Interviewer: A tryptophan on a loop marks this site on our target, mycoredoxin 1 from Actinomycetes.

The target is: MTTEVLVHVRPGCPFCDMLRSNLKRSGLKYRELDIWQDPDAAAAVRKAANGNETVPTVNVGNTWMVNPSIHQVLAAVKAEAPELLPQK

The starting binder, a nanobody, is: QVQLVETGGGLVQPGGSLRLSCTASGFTDKLFYDNWVRQAPGKGLEWLSGIFSFGDYTYYVDSVKGRFTISRDNAKNTLYLQMNSLQPDDTAVYFCARAAFNYNGYGGRRAYWGQGTQVTVSS

Co-folded model of the target and the binder:
């Protein structure tokens, strides 16, 4: 089973755009899930965000982060799946 | 009971203009992010524009910049979309949607959607 950085987003989300820009700059590999297109992804966000469809919401292993900074994402990756950390 | 109701759709000739309205009722939160979204026949949802409740921070998908203008009248609790230079590929059902602004201290709110209004651009 391969751990991934799962970034839950929706179209037209300014906070999602900011996080995506920082994720691209960091070099961290991640996969986006669009909660407007994927009902299971929307349900997962509601479970993590106390019933809200709050995005961006990031999952790494057992850790869920609602509206995190890039630094919080990288810290979670270091703790949960350090093999995913970007290489220089 | 929260509700969003779109009005202002209809049939228009290419090059024409329409202004869509979305009236909100029953909402108590003062911080939110309102959106216009459309769905063309046989297609998925396409986000068009968004506006924050607390200022003139507006966002547009590139394909509508310069033609569409999002605005709000807070006194009427109404969201608008001014659509100019309409073309046949703008034909769609247009929805308004309200997302809770997720800032520290705000409780959980689901995204809310109106029922949609049909816009048809036909020569």
């Amino acid at each position: 089973m391969t751990t991934e950085v799962l970034v839950h987003v929706r179209p037209g989300c300014p906070f999602c755009d900011m996080l995506r820009s920082n994720l691209k700059r960091s070099g961290l590999k991640y996969r986006e899930l669009d909660i407007w297109q994927d009902p299971d992804a929307a349900a997962a966000v509601r479970k993590a965000a106390n019933g809200n469809e709050t995005v961006p919401t990031v999952n790494v292993g057992n850790t869920w982060m609602v509206n995190p900074s890039i630094h919080q994402v990288l810290a979670a990756v270091k703790a949960e799946a350090p093999e995913l950390l970007p290489q220089k | 009971q929260v509700q969003l109701v779109e009005t202002g759709g209809g049939l228009v000739q290419p090059g024409g203009s329409l202004r869509l309205s979305c009236t909100a009722s029953g909402f108590t939160d003062k911080l939110f992010y309102d959106n216009w979204v459309r769905q063309a026949p046989g297609k998925g949802l396409e986000w068009l524009s968004g506006i924050f409740s607390f200022g003139d921070y507006t966002y547009y998908v590139d394909s509508v910049k310069g033609r569409f203008t999002i605005s709000r009248d807070n006194a009427k609790n109404t969201l608008y979309l001014q659509m100019n230079s309409l073309q046949p590929d703008d034909t769609a059902v247009y929805f308004c949607a309200r997302a809770a602004f997720n800032y520290n201290g705000y409780g959980g709110r689901r995204a809310y959607w109106g029922q949609g209004t049909q816009v048809t651009v036909s020569s």

Numbering runs sequentially along each chain, not by an antibody scheme. How should I read the results?

Designer: Every structure and binding change here is a computational prediction, not an observation. Each design is compared with the template, the best design up to that point.

Interviewer: Suppose the binder carries Y33S+R109H+A111K. Is it a poorer binder?

Designer: Yes, it is predicted to be poorer. CDR1 loses an aromatic ring, and a positive charge moves along CDR3. Neither this design nor the start has a reliable pose, so contacts cannot explain the drop.

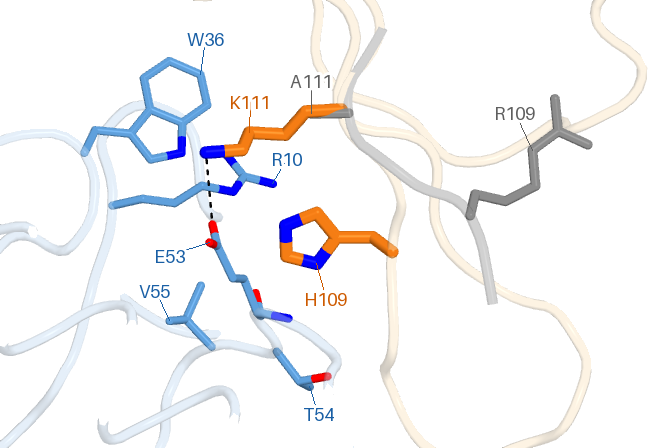
R109H+A111K near target R10, W36, E53, T54 and V55, with the old binder overlaid on the new pose, old side chains gray, new ones orange and target residues blue. Here and below, any dashes link polar atoms that lie close in one sampled model; some don't hold up in repeat predictions, and the text doesn't count them.

Interviewer: Would you label N35Q a gain, a loss or neutral?

Designer: A predicted loss. The CDR1 amide side chain grows by one carbon, but the binder still has no settled position from which to read a cause. The start remains the template.

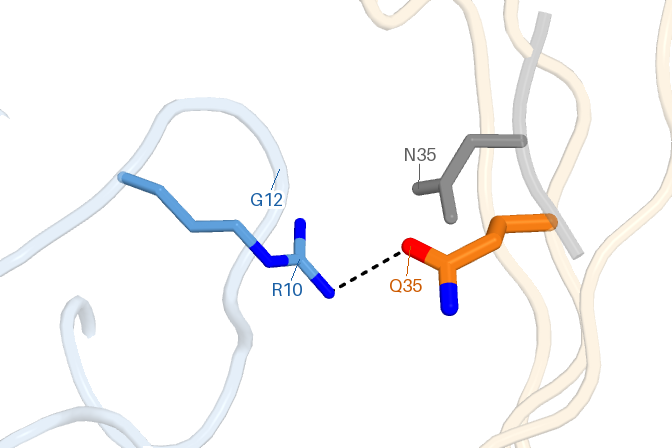
N35Q with target R10 and G12.

Interviewer: Tell me whether G55N+R109P+A111D gains or loses affinity.

Designer: It gains a great deal of predicted affinity, and a well-defined pose appears. In CDR3, D111 forms a salt bridge with target R10, and P109 rests against target F15, on a helix. N55, in CDR2, makes no lasting contact. Removing a positive charge and adding a negative one plausibly suits a site containing arginine, while proline offers a nonpolar ring to the phenylalanine. No mutation can take the credit alone, and all three enter the template.

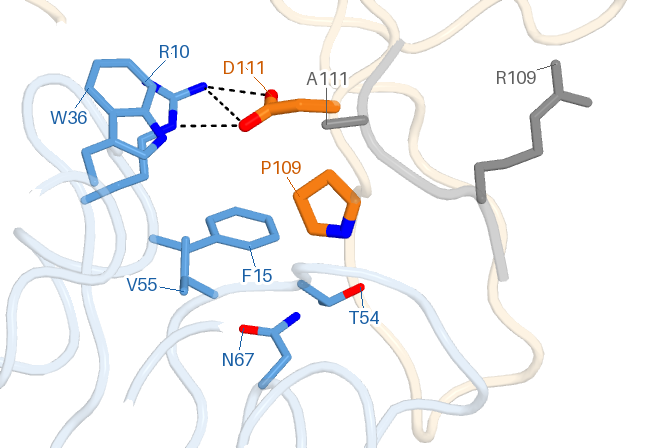
R109P+A111D with target R10, F15, W36, T54, V55 and N67, the old binder overlaid on the new pose.

Interviewer: True or false: with R110V, it no longer binds as well as the template.

Designer: False; it is predicted to bind about as well. In CDR3, R110 both hydrogen-bonds to target N52 and lies against it. Valine keeps only the packing, which suggests that this hydrogen bond is dispensable. The template keeps R110.

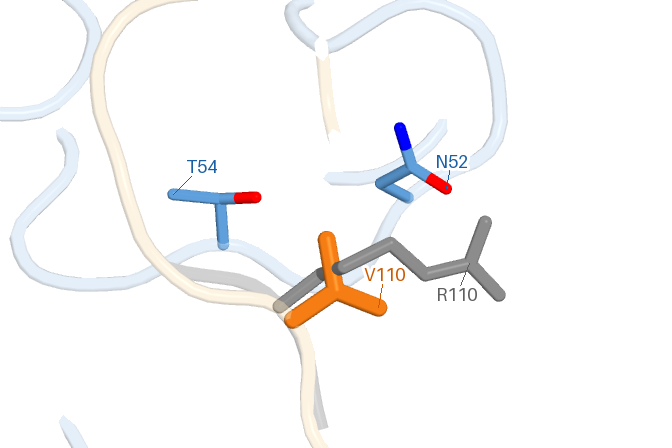
R110V with target N52 and T54.

Interviewer: Suppose Y106R+G108N+D111S is present. Does binding weaken?

Designer: Yes, the predicted weakening is large, and the pose becomes uncertain. In the template, Y106 grazes target V66, and G108 grazes target T54 and N67. Serine cannot replace D111's salt bridge with target R10, which is one likely cost, although the other CDR3 mutations may contribute.

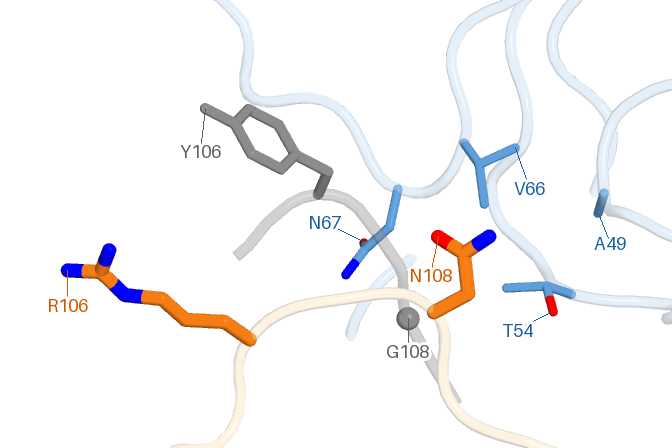
Y106R+G108N overlaid on the template's pose, with target A49, T54, V66 and N67.

Interviewer: Gain, loss or neutral for P109E+R110F+D111E?

Designer: A large computed loss, with no dependable pose. These mutations replace the CDR3 stretch that meets target F15, N52 and R10. A charged glutamate seems a poor substitute for proline beside an aromatic ring, but its effect is not isolated.

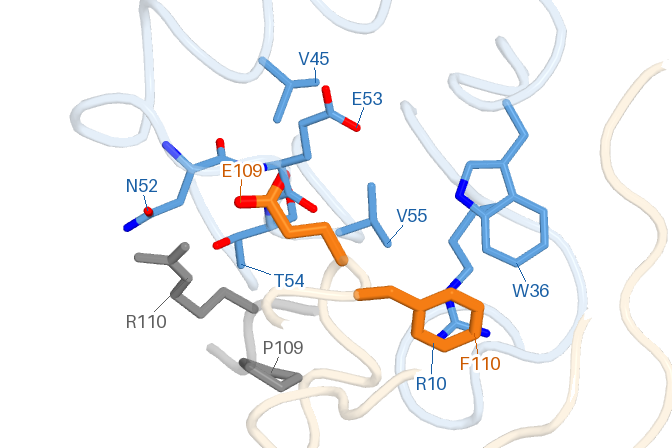
P109E+R110F overlaid on the template's pose, with target R10, W36, V45, N52, E53, T54 and V55.

Interviewer: Does G107Y+G108S+D111E gain or lose affinity?

Designer: It loses predicted affinity, even though E111 keeps the salt bridge to target R10. Y107 gives up glycine's light contact with target V66 and N67, S108 only brushes target T54 and V66, and P109 comes off target F15. Replacing the flexible glycines may reshape CDR3, or the longer acid may displace it.

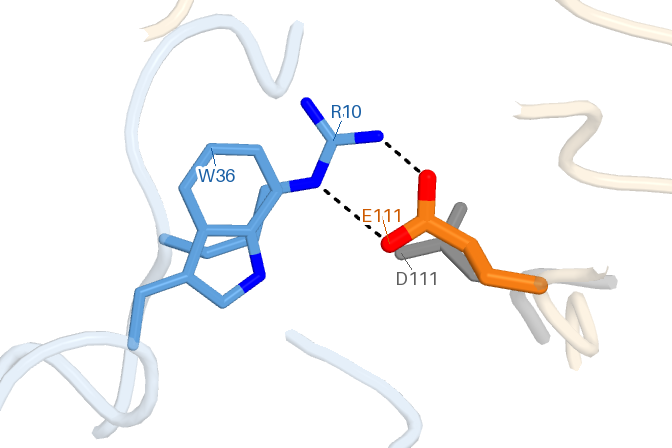
D111E with target R10 and W36.

Interviewer: True or false: F52N+G107I+R110S binds less well than the template.

Designer: True, far less well in the prediction, and no clear pose remains. The binder loses its CDR2 ring F52, which lies against target P14, along with the arginine that meets target N52. It also gains a branched side chain where G107 skims target V66 and N67. Any of these could matter.

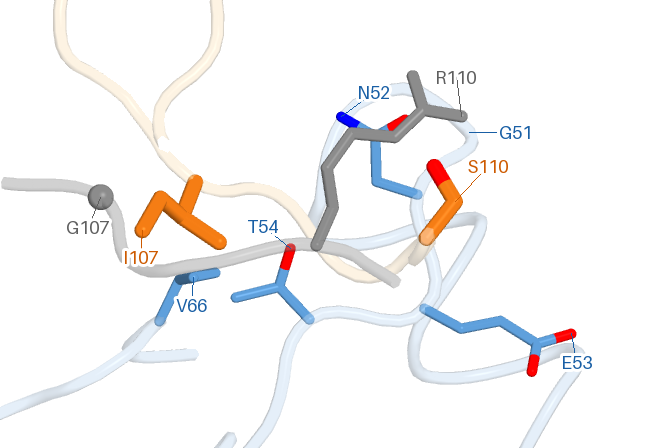
G107I+R110S overlaid on the template's pose, with target G51, N52, E53, T54 and V66.

Interviewer: Suppose G108N comes alone. Is that a poorer binder?

Designer: Yes, a poorer one, as modelled. Where glycine just reaches target T54 and N67, asparagine settles against target V66, on a strand. The pose shifts: binder Y59 now meets target P14, but P109 leaves target F15 and R110 loses its hydrogen bond to target N52. Accommodating a side chain here seems to cost more than the new contacts return.

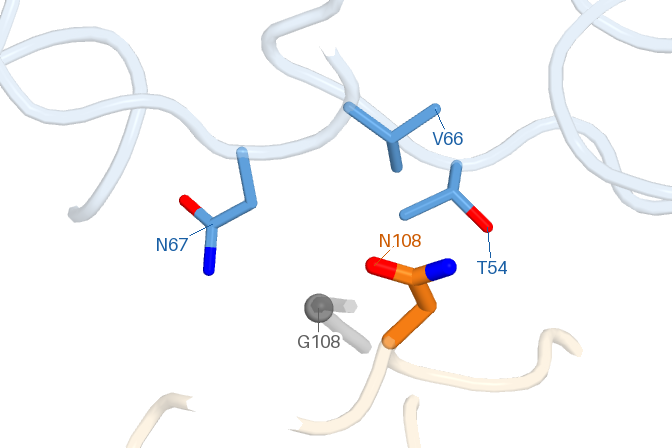
G108N with target T54, V66 and N67.

Interviewer: How do you label A99M: gain, loss or neutral?

Designer: A predicted gain. Alanine, near the start of CDR3, hardly reaches target R10. Methionine extends to target C13 and F15, and P109 picks up packing with target N67. The long, flexible, nonpolar side chain probably fills space that alanine leaves empty. M99 joins the template.

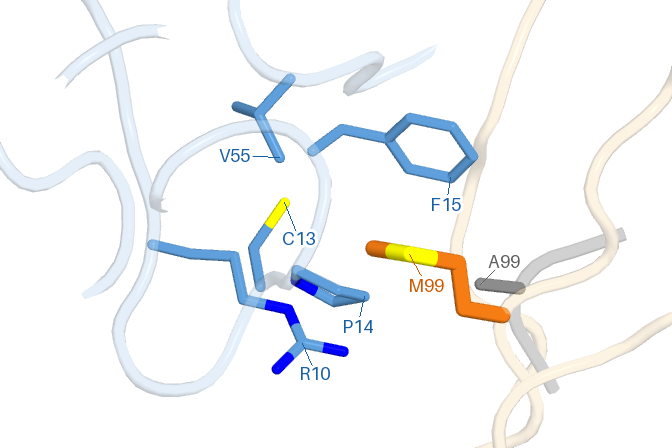
A99M with target R10, C13, P14, F15 and V55.

Interviewer: Tell me which way affinity goes with K30D+L31N+N102D.

Designer: Predicted affinity rises. CDR1 positions 30 and 31 have no stable target contact before or after. In CDR3, D102 gains a hydrogen bond to target N52 where asparagine has no steady partner, while P109 loses a backbone hydrogen bond to target T54. A carboxylate is a good acceptor for an amide, so D102 may be responsible, but the more negative overall charge could also help. All three are carried forward.

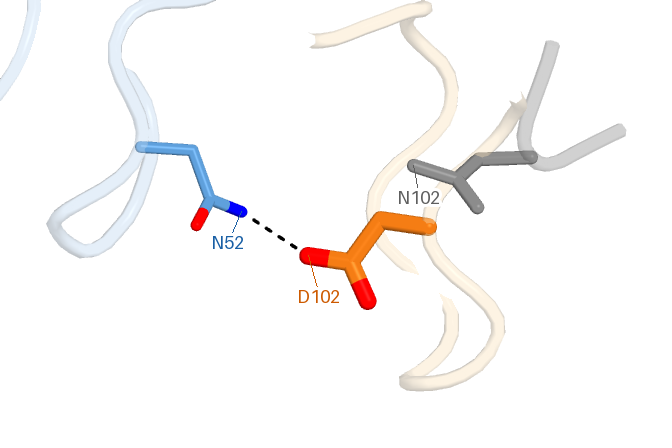
N102D with target N52.

Interviewer: True or false: with G108A, binding falls short of the template's.

Designer: True, and by a wide predicted margin. Alanine still grazes target T54 and V66, though no longer N67, and R110 loses both its hydrogen bond and its packing with target N52. Since asparagine also hurts here, I infer that the loop needs glycine's small size or backbone freedom.

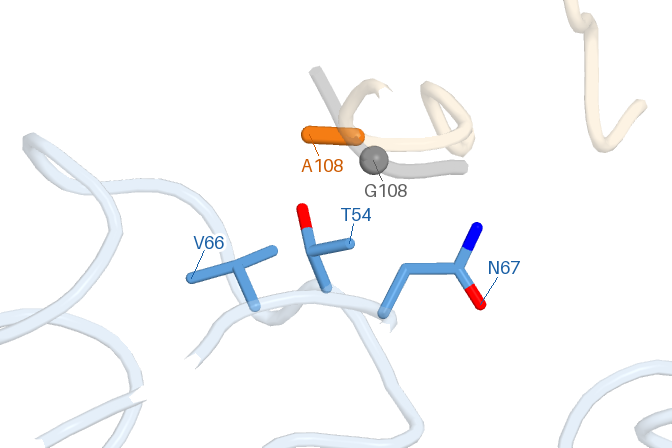
G108A with target T54, V66 and N67.

Interviewer: Suppose Y106G is present. Does the binder get worse?

Designer: No, it is expected to be about as good. The CDR3 tyrosine has no persistent contact, so there seems little to lose. Glycine passes lightly by target A49, N52 and V66, and P109 gains a hydrogen bond between its backbone and that of target V55, without a clear benefit. The template keeps Y106.

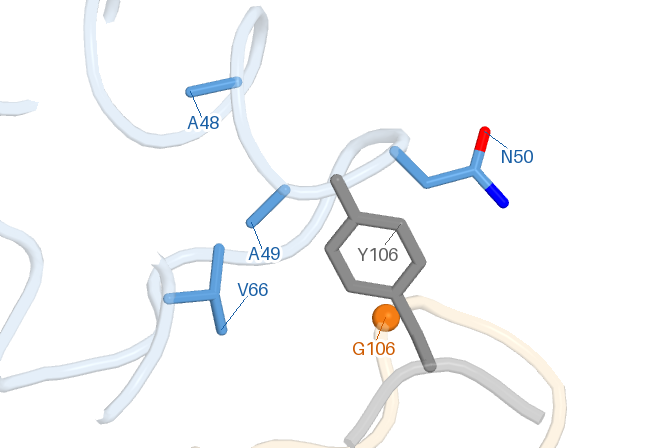
Y106G with target A48, A49, N50 and V66.

Interviewer: On the current template, is N35Q a gain, a loss or neutral?

Designer: A computed loss, as on the starting binder. Both amides hydrogen-bond to target R10, and P109 even regains its backbone hydrogen bond to target T54, so the contacts do not explain it. The shorter asparagine may simply fit with less strain.

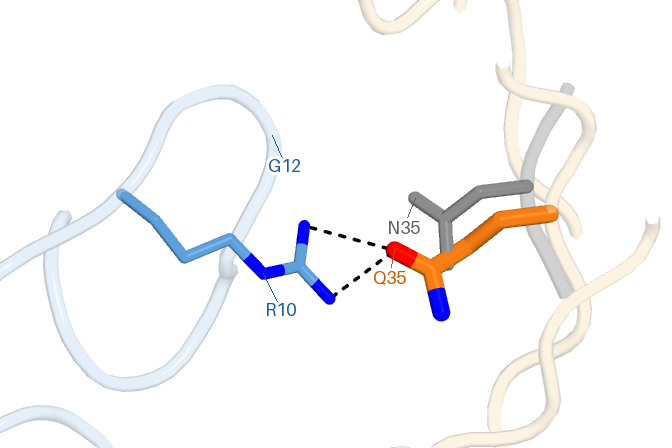
N35Q beside target R10 and G12.

Interviewer: Does P109Q gain affinity or lose it?

Designer: It is predicted to lose affinity. Glutamine still lies against target F15 and adds a backbone hydrogen bond to target T54, but lacks proline's packing with target N67. Proline's ring also restricts the backbone, which may hold CDR3 in a useful shape.

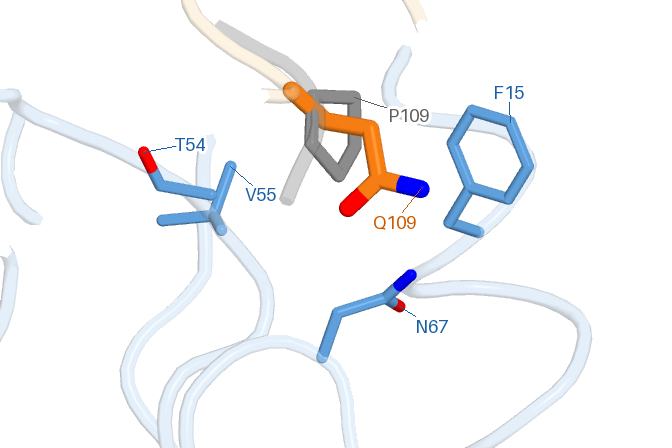
P109Q with target F15, T54, V55 and N67.

Interviewer: True or false: Y33Q+M99D+P109H no longer binds as well as the template.

Designer: True; modelled binding is far weaker, and the pose is unresolved. In the template, Y33 hydrogen-bonds to the backbone of target G12 and rests on target P14. M99 packs against target R10, C13 and F15, and P109 against target F15 and N67. More polar replacements probably undermine this packing, though the blame cannot be divided among them.

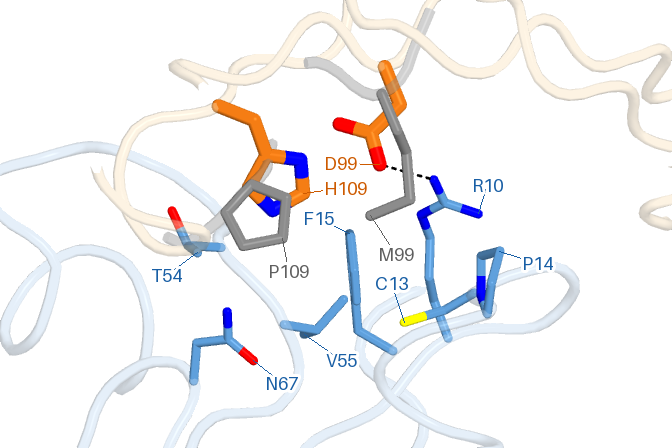
M99D+P109H overlaid on the template's pose, with target R10, C13, P14, F15, T54, V55 and N67.

Interviewer: Suppose it carries M99Y+Y106Q+G107D. Is it a poorer binder?

Designer: Yes, it is predicted to be poorer, despite new contacts. Y99 meets target F15 and V55 and hydrogen-bonds to the V55 backbone, but lacks methionine's packing with target R10 and C13. Q106 stays unengaged, and D107 brushes target N52 instead of N67. Framework L45 gains a backbone hydrogen bond to target Q37, P109 moves from target F15 to T54, and R110 loses its hydrogen bond to target N52. Either the bulky ring or the lost glycine could be rearranging CDR3.

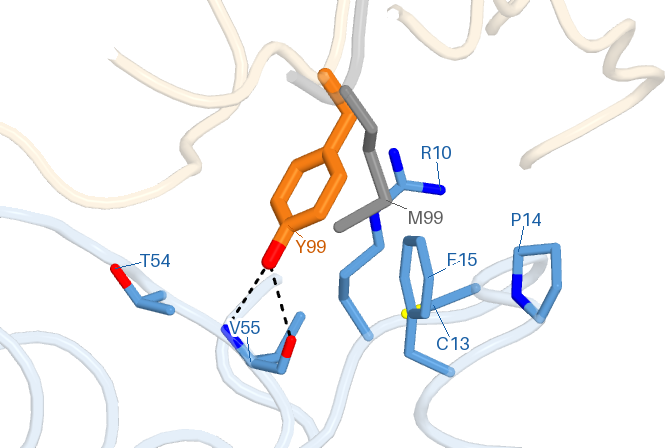
M99Y with target R10, C13, P14, F15, T54 and V55.

Interviewer: Which design comes out best overall?

Designer: The one carrying K30D+L31N+G55N+A99M+N102D+R109P+A111D. It is predicted to bind far better than the start, with a confidently modelled interface.

Its sequence is: QVQLVETGGGLVQPGGSLRLSCTASGFTDDNFYDNWVRQAPGKGLEWLSGIFSFNDYTYYVDSVKGRFTISRDNAKNTLYLQMNSLQPDDTAVYFCARMAFDYNGYGGPRDYWGQGTQVTVSS

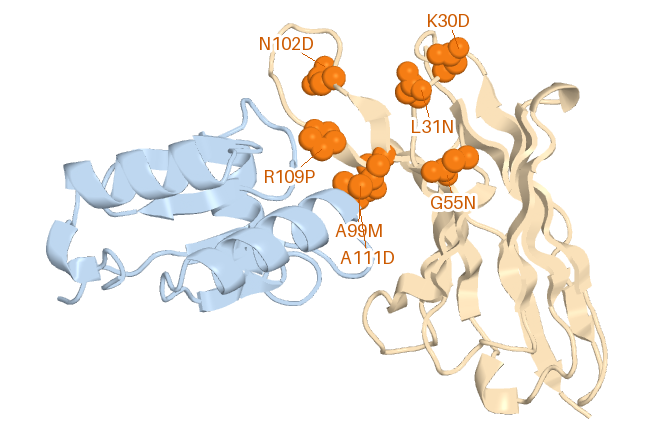
The whole final complex, with the target pale blue, the binder pale orange and side chains that differ from the start as orange spheres.

Interviewer: What does this target want from a binder?

Designer: The predictions favor nonpolar packing around target C13, P14 and F15. Binder Y33 and F52 cover P14, while M99, F101 and P109 gather on F15, with M99 also reaching C13. The loop tryptophan, target W36, sits against framework V37, L45, W47 and W113, and W47 also meets target P11 and G12. No mutation tests those framework residues or F101.

Around that packing, they favor an acid at binder position 111 and asparagine at 35 to engage target R10. Binder D102 and R110 hydrogen-bond to target N52, although valine serves about as well at 110, and position 106 can do without its ring.

They also favor keeping glycine at 108 and proline at 109, probably to preserve the shape of CDR3. Glycine looks safest at 107 too, though it only changes alongside other residues. The things to avoid are a side chain at 108, a longer amide at 35, and mutations that pull P109 off target F15, even when they add contacts elsewhere.